The target is an ABM domain-containing protein from Clostridiaceae: MYTRILRYSVIPEKKEEFLDIQQEIADTYLNSMGGRMQFIRNNNNEQEWIAIQQFESKELYERRIEEVFENIKGAGIPEQLEKILLTPAEETEMDDYYMFMEVIAEETL

The starting nanobody, numbered sequentially along its chain: QVQLQESGGGLVQPGGSLRLSCAASGDTFGDLSVGWYRQAPGHQRELVAVKNVEGYTKYTESVKGRFTISRDNARKMVYLQMNSLKPEDTAVYYCNAASLGGRIILGKGDDYWGQGTQVTVSS

Predicted starting complex, target first:
Amino acid sequence: MYTRILRYSVIPEKKEEFLDIQQEIADTYLNSMGGRMQFIRNNNNEQEWIAIQQFESKELYERRIEEVFENIKGAGIPEQLEKILLTPAEETEMDDYYMFMEVIAEETL
Amino acid sequence: QVQLQESGGGLVQPGGSLRLSCAASGDTFGDLSVGWYRQAPGHQRELVAVKNVEGYTKYTESVKGRFTISRDNARKMVYLQMNSLKPEDTAVYYCNAASLGGRIILGKGDDYWGQGTQVTVSS
């Protein structure tokens, strides 16, 4: 499993536009290489976002990523993001990791 | 291509003011977000202020209300007005101009840095 974590800042007033753009980005990635994507925001700092991307392997990611980038660029998404972002992304990657344990609280309400 | 050169650093007493200037060259300056970063010895470079292509700004918490970023696209200049300076503001200050959207999506994009200017706040 190949995991990428991206940290960046978004103008809080542009949240809805950001979510629409992120849906289009996510669809393009997942249609090409599968996997999963999560987008989380710091409730105590509404500018701060984290994207968590998980793909089957780094080899699959590297094989498909250029096509994904071309499709996203062709849709004009980088230009839209320039208007709503405040910082570059901070990237972390983790290759060839396994999930040995996941503990989830039961919803009781 | 964009080249950046900072000026205006120096030695100043606590409570004083400085204005940093950053001269840019290149035709694409107006399409880039601009920012100031700083690095103290033994620390990582940190964001001080950014102004995106739409004019929205972000400041690190420790400088809010004291520092103001501005730009003049006609003169290709970026400024940082620094008021009420504290010893903790002592660092090398770097001018930055960058494409943010390309960096998030593509992992690549324009990212230009100056050589830095020293700001020292000492009693």
């Amino acid at each position: 499993m190949y995991t990428r974590i991206l940290r960046y800042s978004v103008i809080p007033e542009k949240k809805e536009e950001f979510l629409d753009i992120q849906q289009e980005i996510a669809d393009t990635y997942l249609n090409s290489m599968g996997g999963r994507m999560q987008f989380i925001r710091n409730n105590n700092n509404e500018q701060e976002w984290i994207a968590i991307q998980q793909f089957e392997s780094k080899e699959l990611y590297e094989r498909r990523i250029e096509e994904v980038f071309e499709n996203i660029k062709g849709a004009g998404i980088p230009e839209q993001l320039e208007k709503i972002l405040l910082t570059p992304a901070e990237e972390t990657e983790m290759d060839d990791y396994y999930m040995f344990m996941e503990v989830i609280a039961e919803e009781t309400l | 291509q964009v080249q950046l050169q900072e000026s205006g650093g120096g030695l100043v007493q606590p409570g004083g003011s400085l204005r940093l200037s950053c001269a840019a060259s290149g035709d694409t300056f107006g399409d880039l977000s601009v920012g100031w970063y700083r690095q103290a010895p033994g620390h990582q470079r940190e964001l001080v202020a950014v102004k995106n292509v739409e004019g929205y700004t972000k400041y690190t918490e420790s400088v809010k209300g004291r520092f103001t970023i501005s730009r003049d696209n006609a003169r290709k200049m970026v400024y940082l007005q620094m008021n009420s300076l504290k010893p903790e503001d002592t660092a090398v200050y770097y001018c930055n101009a960058a494409s943010l959207g390309g960096r998030i999506i593509l992992g690549k994009g324009d990212d230009y840095w100056g050589q830095g200017t020293q700001v020292t706040v000492s009693s």

All structures and changes in binding described here are predictions, not measurements.

## Design 1: S99R

S99R in CDR3 is predicted to be neutral. The serine hydrogen-bonds to target E82, whereas the arginine only grazes it. Binder S33 picks up a hydrogen bond to E82, which may offset the loss. The starting sequence remains the current lead.

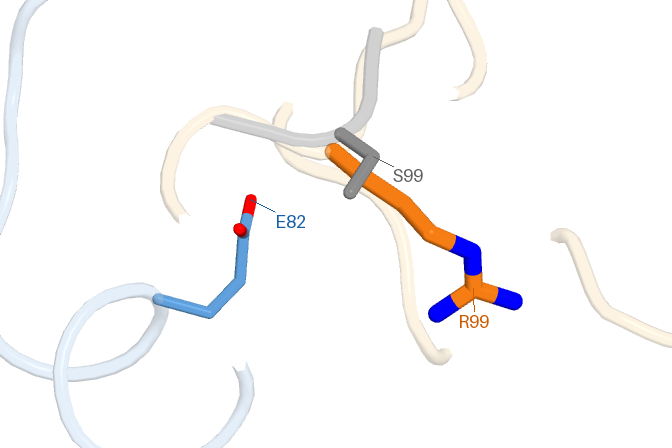
S99R beside target E82, with the old side chain in gray, the new one in orange and the target in blue. Each close-up shows one of several predicted models, with close polar atoms joined by dashes; the text follows the consensus of the predictions, so the two can differ.

## Design 2: K58G and L106F

Together, K58G in CDR2 and L106F in CDR3 are predicted to be deleterious. The phenylalanine keeps leucine's contact with target F69 and also reaches K73 and P78, but glycine gives up lysine's hydrogen bond to target S9. That loss may outweigh the extra packing, although the mutations are not tested separately.

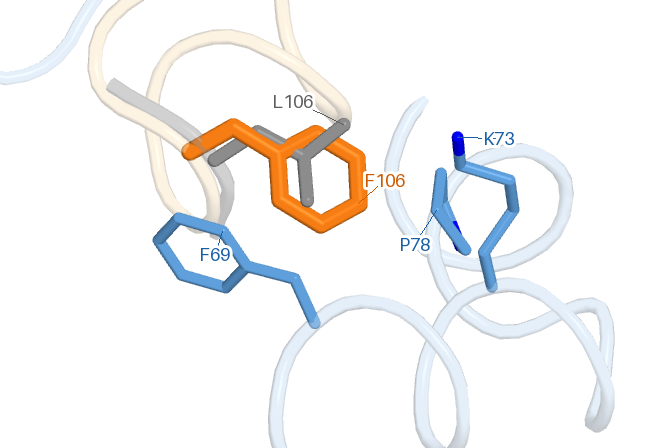
L106F with target F69, K73 and P78.

## Design 3: S33A and L106R

Combining S33A in CDR1 with L106R is predicted to be beneficial. Residue 33 stays at the fringe of target E82. Like leucine, the arginine lies against target F69, but its charged tip adds a salt bridge to E66. This pairing is the likelier source of the gain, though S33A may contribute. Both mutations enter the current lead.

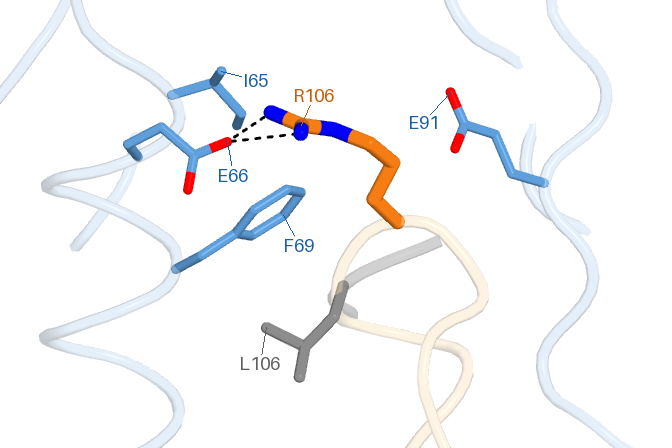
L106R among target I65, E66, F69 and E91.

## Design 4: T57M

The prediction for T57M in CDR2 is neutral. Threonine and methionine each make only glancing contact with target L86, so the longer side chain apparently finds nothing more to cover. The current lead keeps T57.

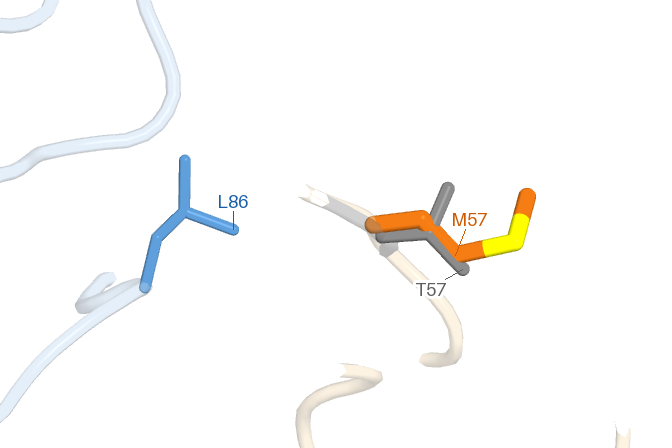
T57M near target L86.

## Design 5: E54W and I104G

E54W in CDR2 plus I104G in CDR3 is predicted to be strongly deleterious. In the current lead, E54 rests against target K83 and I104 against target L81. The variant cannot be placed reliably, so its contacts are unknown. Glycine removes a hydrophobic side chain and may loosen the loop, while tryptophan replaces a negative charge beside a lysine. Either could be responsible.

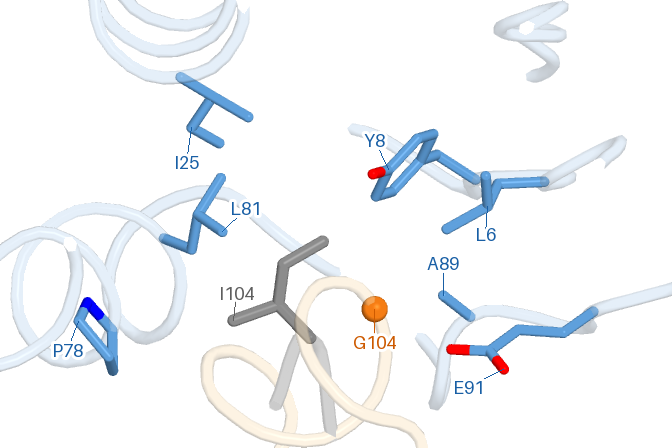
I104G with surrounding target residues, including L6, Y8, I25 and L81.

## Design 6: L100P and I104L

The CDR3 pair L100P and I104L is predicted to be deleterious. L100 lies along target residues L85 to P88, and its backbone hydrogen-bonds to target E82. Proline, which has no amide hydrogen, loses that bond and part of the packing, and the binder shifts. L104 keeps target L81 and adds Y8, making proline the more plausible cause.

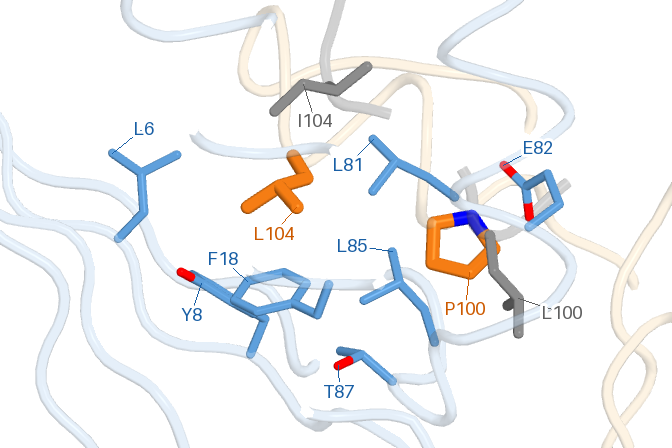
L100P and I104L with target residues including Y8, L81, E82, L85 and T87.

## Design 7: L100H and R103F

Making L100H and R103F in CDR3 gives a deleterious prediction. Histidine preserves the backbone bond to target E82, but trades packing against L86 for a hydrogen bond to its backbone. Phenylalanine loses arginine's contact with target P88 and only brushes A89. Poorer packing along this target loop, from either mutation, may explain the result.

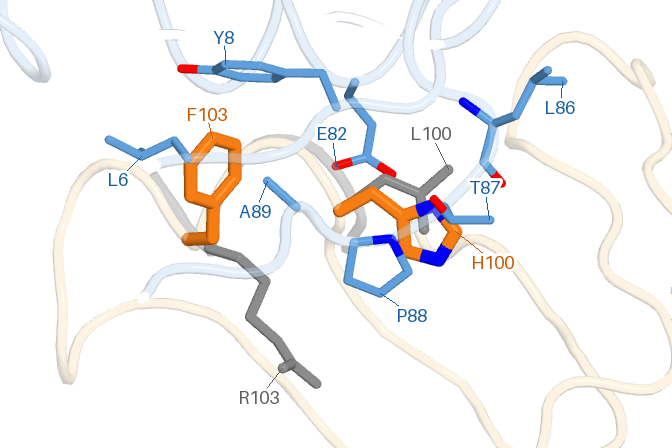
L100H and R103F with target residues including E82, L86, P88 and A89.

## Design 8: D31H and V53K

D31H in CDR1 with V53K in CDR2 is predicted to be deleterious. Valine sits against target E82 and K83, whereas lysine keeps only a faint contact with E82, perhaps because K83 repels it. Residue 31 goes from no stable contact to skimming E82, so the lost valine packing looks more important.

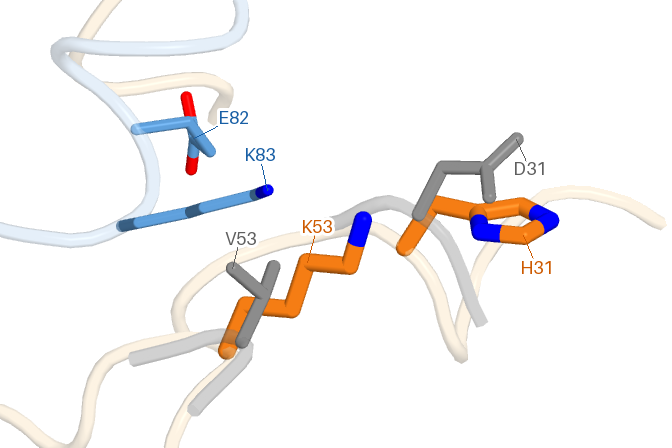
V53K and D31H with target E82 and K83.

## Design 9: D31Q

On its own, D31Q is predicted to be neutral. Neither aspartate nor glutamine holds a lasting contact with the target, which fits a position outside the interface. The current lead is still design 3.

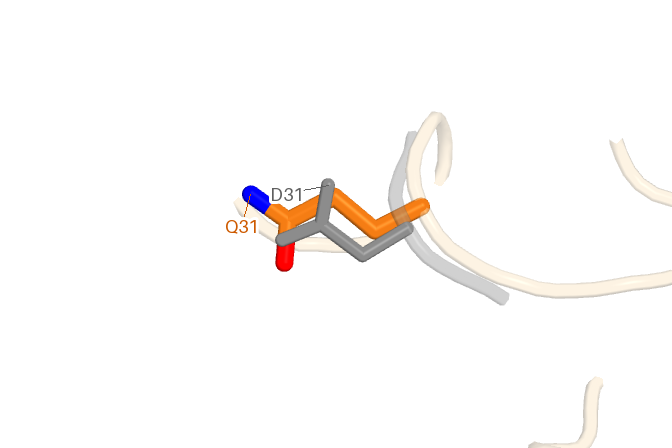
D31Q, with no target residue close enough to draw.

## Design 10: G101A

G101A in CDR3 is predicted to be beneficial and joins the current lead. Alanine retains glycine's backbone hydrogen bond to target E82 and adds packing against P78, L81 and E82 on the target helix. The methyl group probably fills a small gap, and it may also steady the loop.

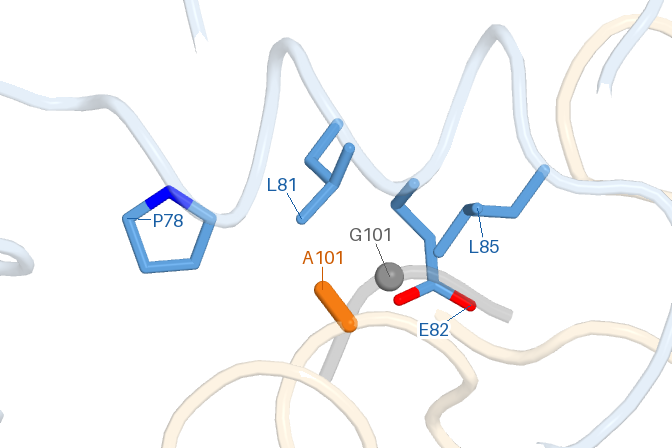
G101A facing target P78, L81, E82 and L85.

## Design 11: T57Y and A101D

For T57Y with A101D, the predicted effect is strongly deleterious. Tyrosine, like threonine, scarcely reaches target L86. Aspartate keeps the backbone bond but loses alanine's packing and puts a negative charge close to target E82, which also loses its hydrogen bond from binder S99. Repulsion in a tight space is the likely problem, though T57Y is not ruled out.

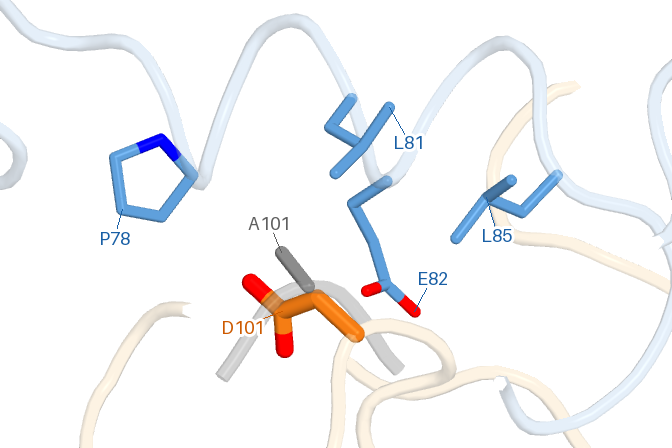
A101D with target P78, L81, E82 and L85.

## Design 12: V50I and E54K

In CDR2, V50I and E54K together are predicted to be strongly deleterious. Beforehand, V50 lightly touches target L86 and T87, and E54 lies against target K83. No dependable model of the new complex emerges. Lysine could repel K83, or isoleucine could crowd the target loop. Both designs that replace E54 lose a reliable pose, which is suggestive, but each carries a second mutation.

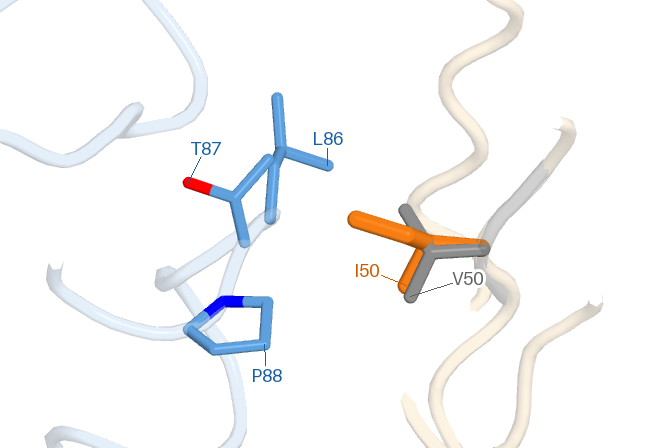
V50I, laid onto the earlier design's pose, near target L86, T87 and P88.

## Design 13: Y56L and G107E

Pairing Y56L in CDR2 with G107E in CDR3 is predicted to be deleterious. Leucine keeps tyrosine's contact with target I11, and glutamate replaces glycine's marginal contacts with a salt bridge to target K73, so the direct contacts do not explain the outcome. The cost may be indirect: binder I105 loses its packing with target I25 and its backbone hydrogen bond to Y29.

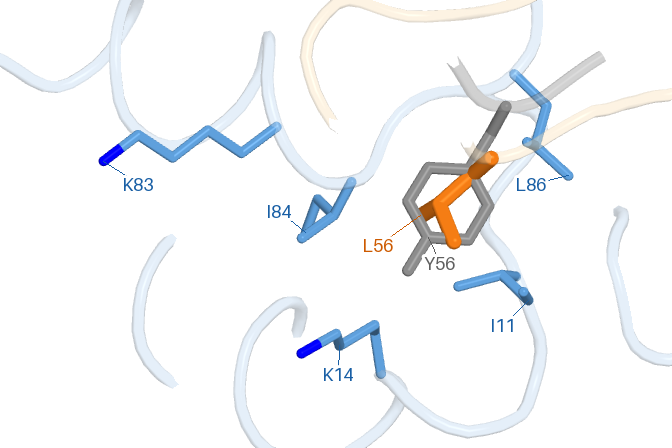
Y56L with target I11, K14, K83, I84 and L86.

## Design 14: I104Y and K108R

The CDR3 mutations I104Y and K108R are predicted to be beneficial, and both pass into the current lead. Isoleucine contacts target Y8 and L85. Tyrosine extends this to L6, F18, Q22 and L81 and hydrogen-bonds to Q22, suiting a hydrophobic pocket with a polar partner. Arginine keeps lysine's salt bridge to target E66 and adds one to E62. The gain could come from either or both.

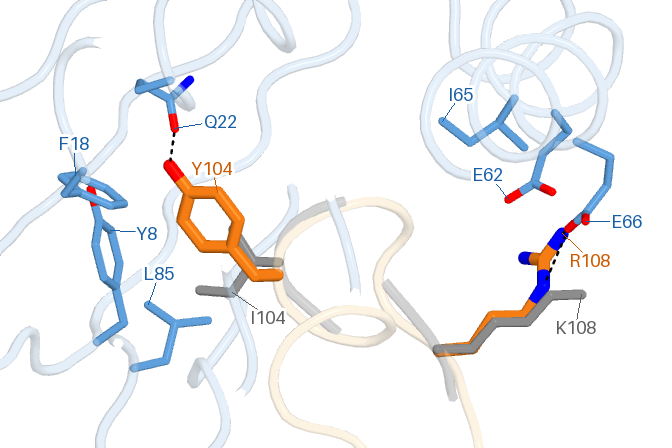
I104Y and K108R with target Y8, F18, Q22, E62, I65, E66 and L85.

## Design 15: I105L

A neutral effect is predicted for I105L in CDR3. Both isomers nestle against target F69, I72, P78 and L81 and keep the backbone bond to Y29. Leucine also reaches target I25, with no evident benefit, so the current lead retains isoleucine.

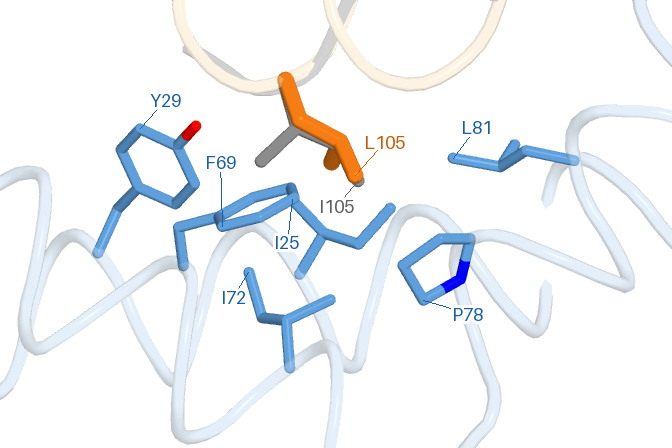
I105L among target I25, Y29, F69, I72, P78 and L81.

## Design 16: S99N and G107R

S99N combined with G107R is predicted to be strongly deleterious. Asparagine loses serine's hydrogen bond to target E82, and arginine finds no stable partner where glycine grazed the target. The binder shifts, pulling its Y104 off target Y8 and F18 and its R103 off target P88. The loop may need glycine's small size or flexibility at 107, though the lost bond could also matter.

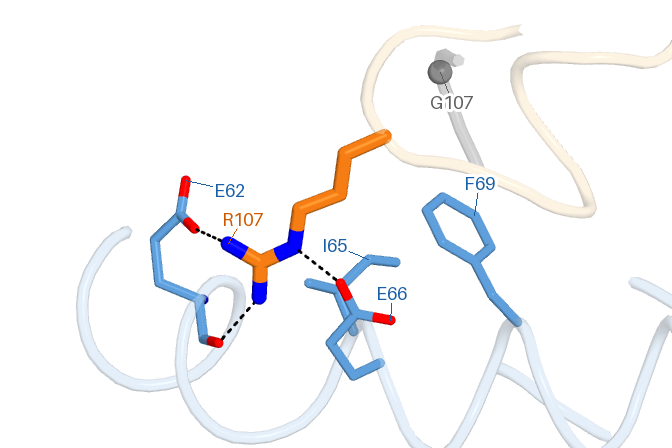
G107R, with the old binder laid onto the new pose, near target E62, I65, E66 and F69.

## What the predictions favor

The best overall is design 14, which carries S33A, G101A, I104Y, L106R and K108R and is predicted to bind far better than the starting nanobody.

Its sequence: QVQLQESGGGLVQPGGSLRLSCAASGDTFGDLAVGWYRQAPGHQRELVAVKNVEGYTKYTESVKGRFTISRDNARKMVYLQMNSLKPEDTAVYYCNAASLAGRYIRGRGDDYWGQGTQVTVSS

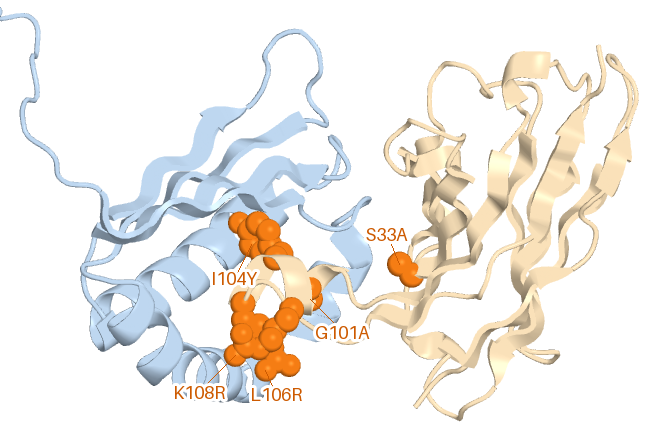
The final complex, with the target in pale blue, the binder in pale orange and side chains that differ from the start as orange spheres.

CDR3 carries most of the modelled interface. The predictions favor leucine at 100 along the target's L85 to P88 loop and a small alanine at 101, with both backbones bonding to target E82. They favor tyrosine at 104 for the pocket around target Y8, F18 and Q22, and either isoleucine or leucine at 105. Arginines at 106 and 108 complement the acidic patch of target E62 and E66. In CDR2, the best design retains hydrogen bonds from N52 and K58 and packing from V53, E54 and Y56.

The predictions argue against proline at binder position 100, negative charge at 101, glycine at 58 or 104, lysine at 53, replacing E54, and large charged residues in place of G107. These warnings all come from paired mutations, as does the support for Y104, R106 and R108. Only G101A shows a predicted benefit in isolation.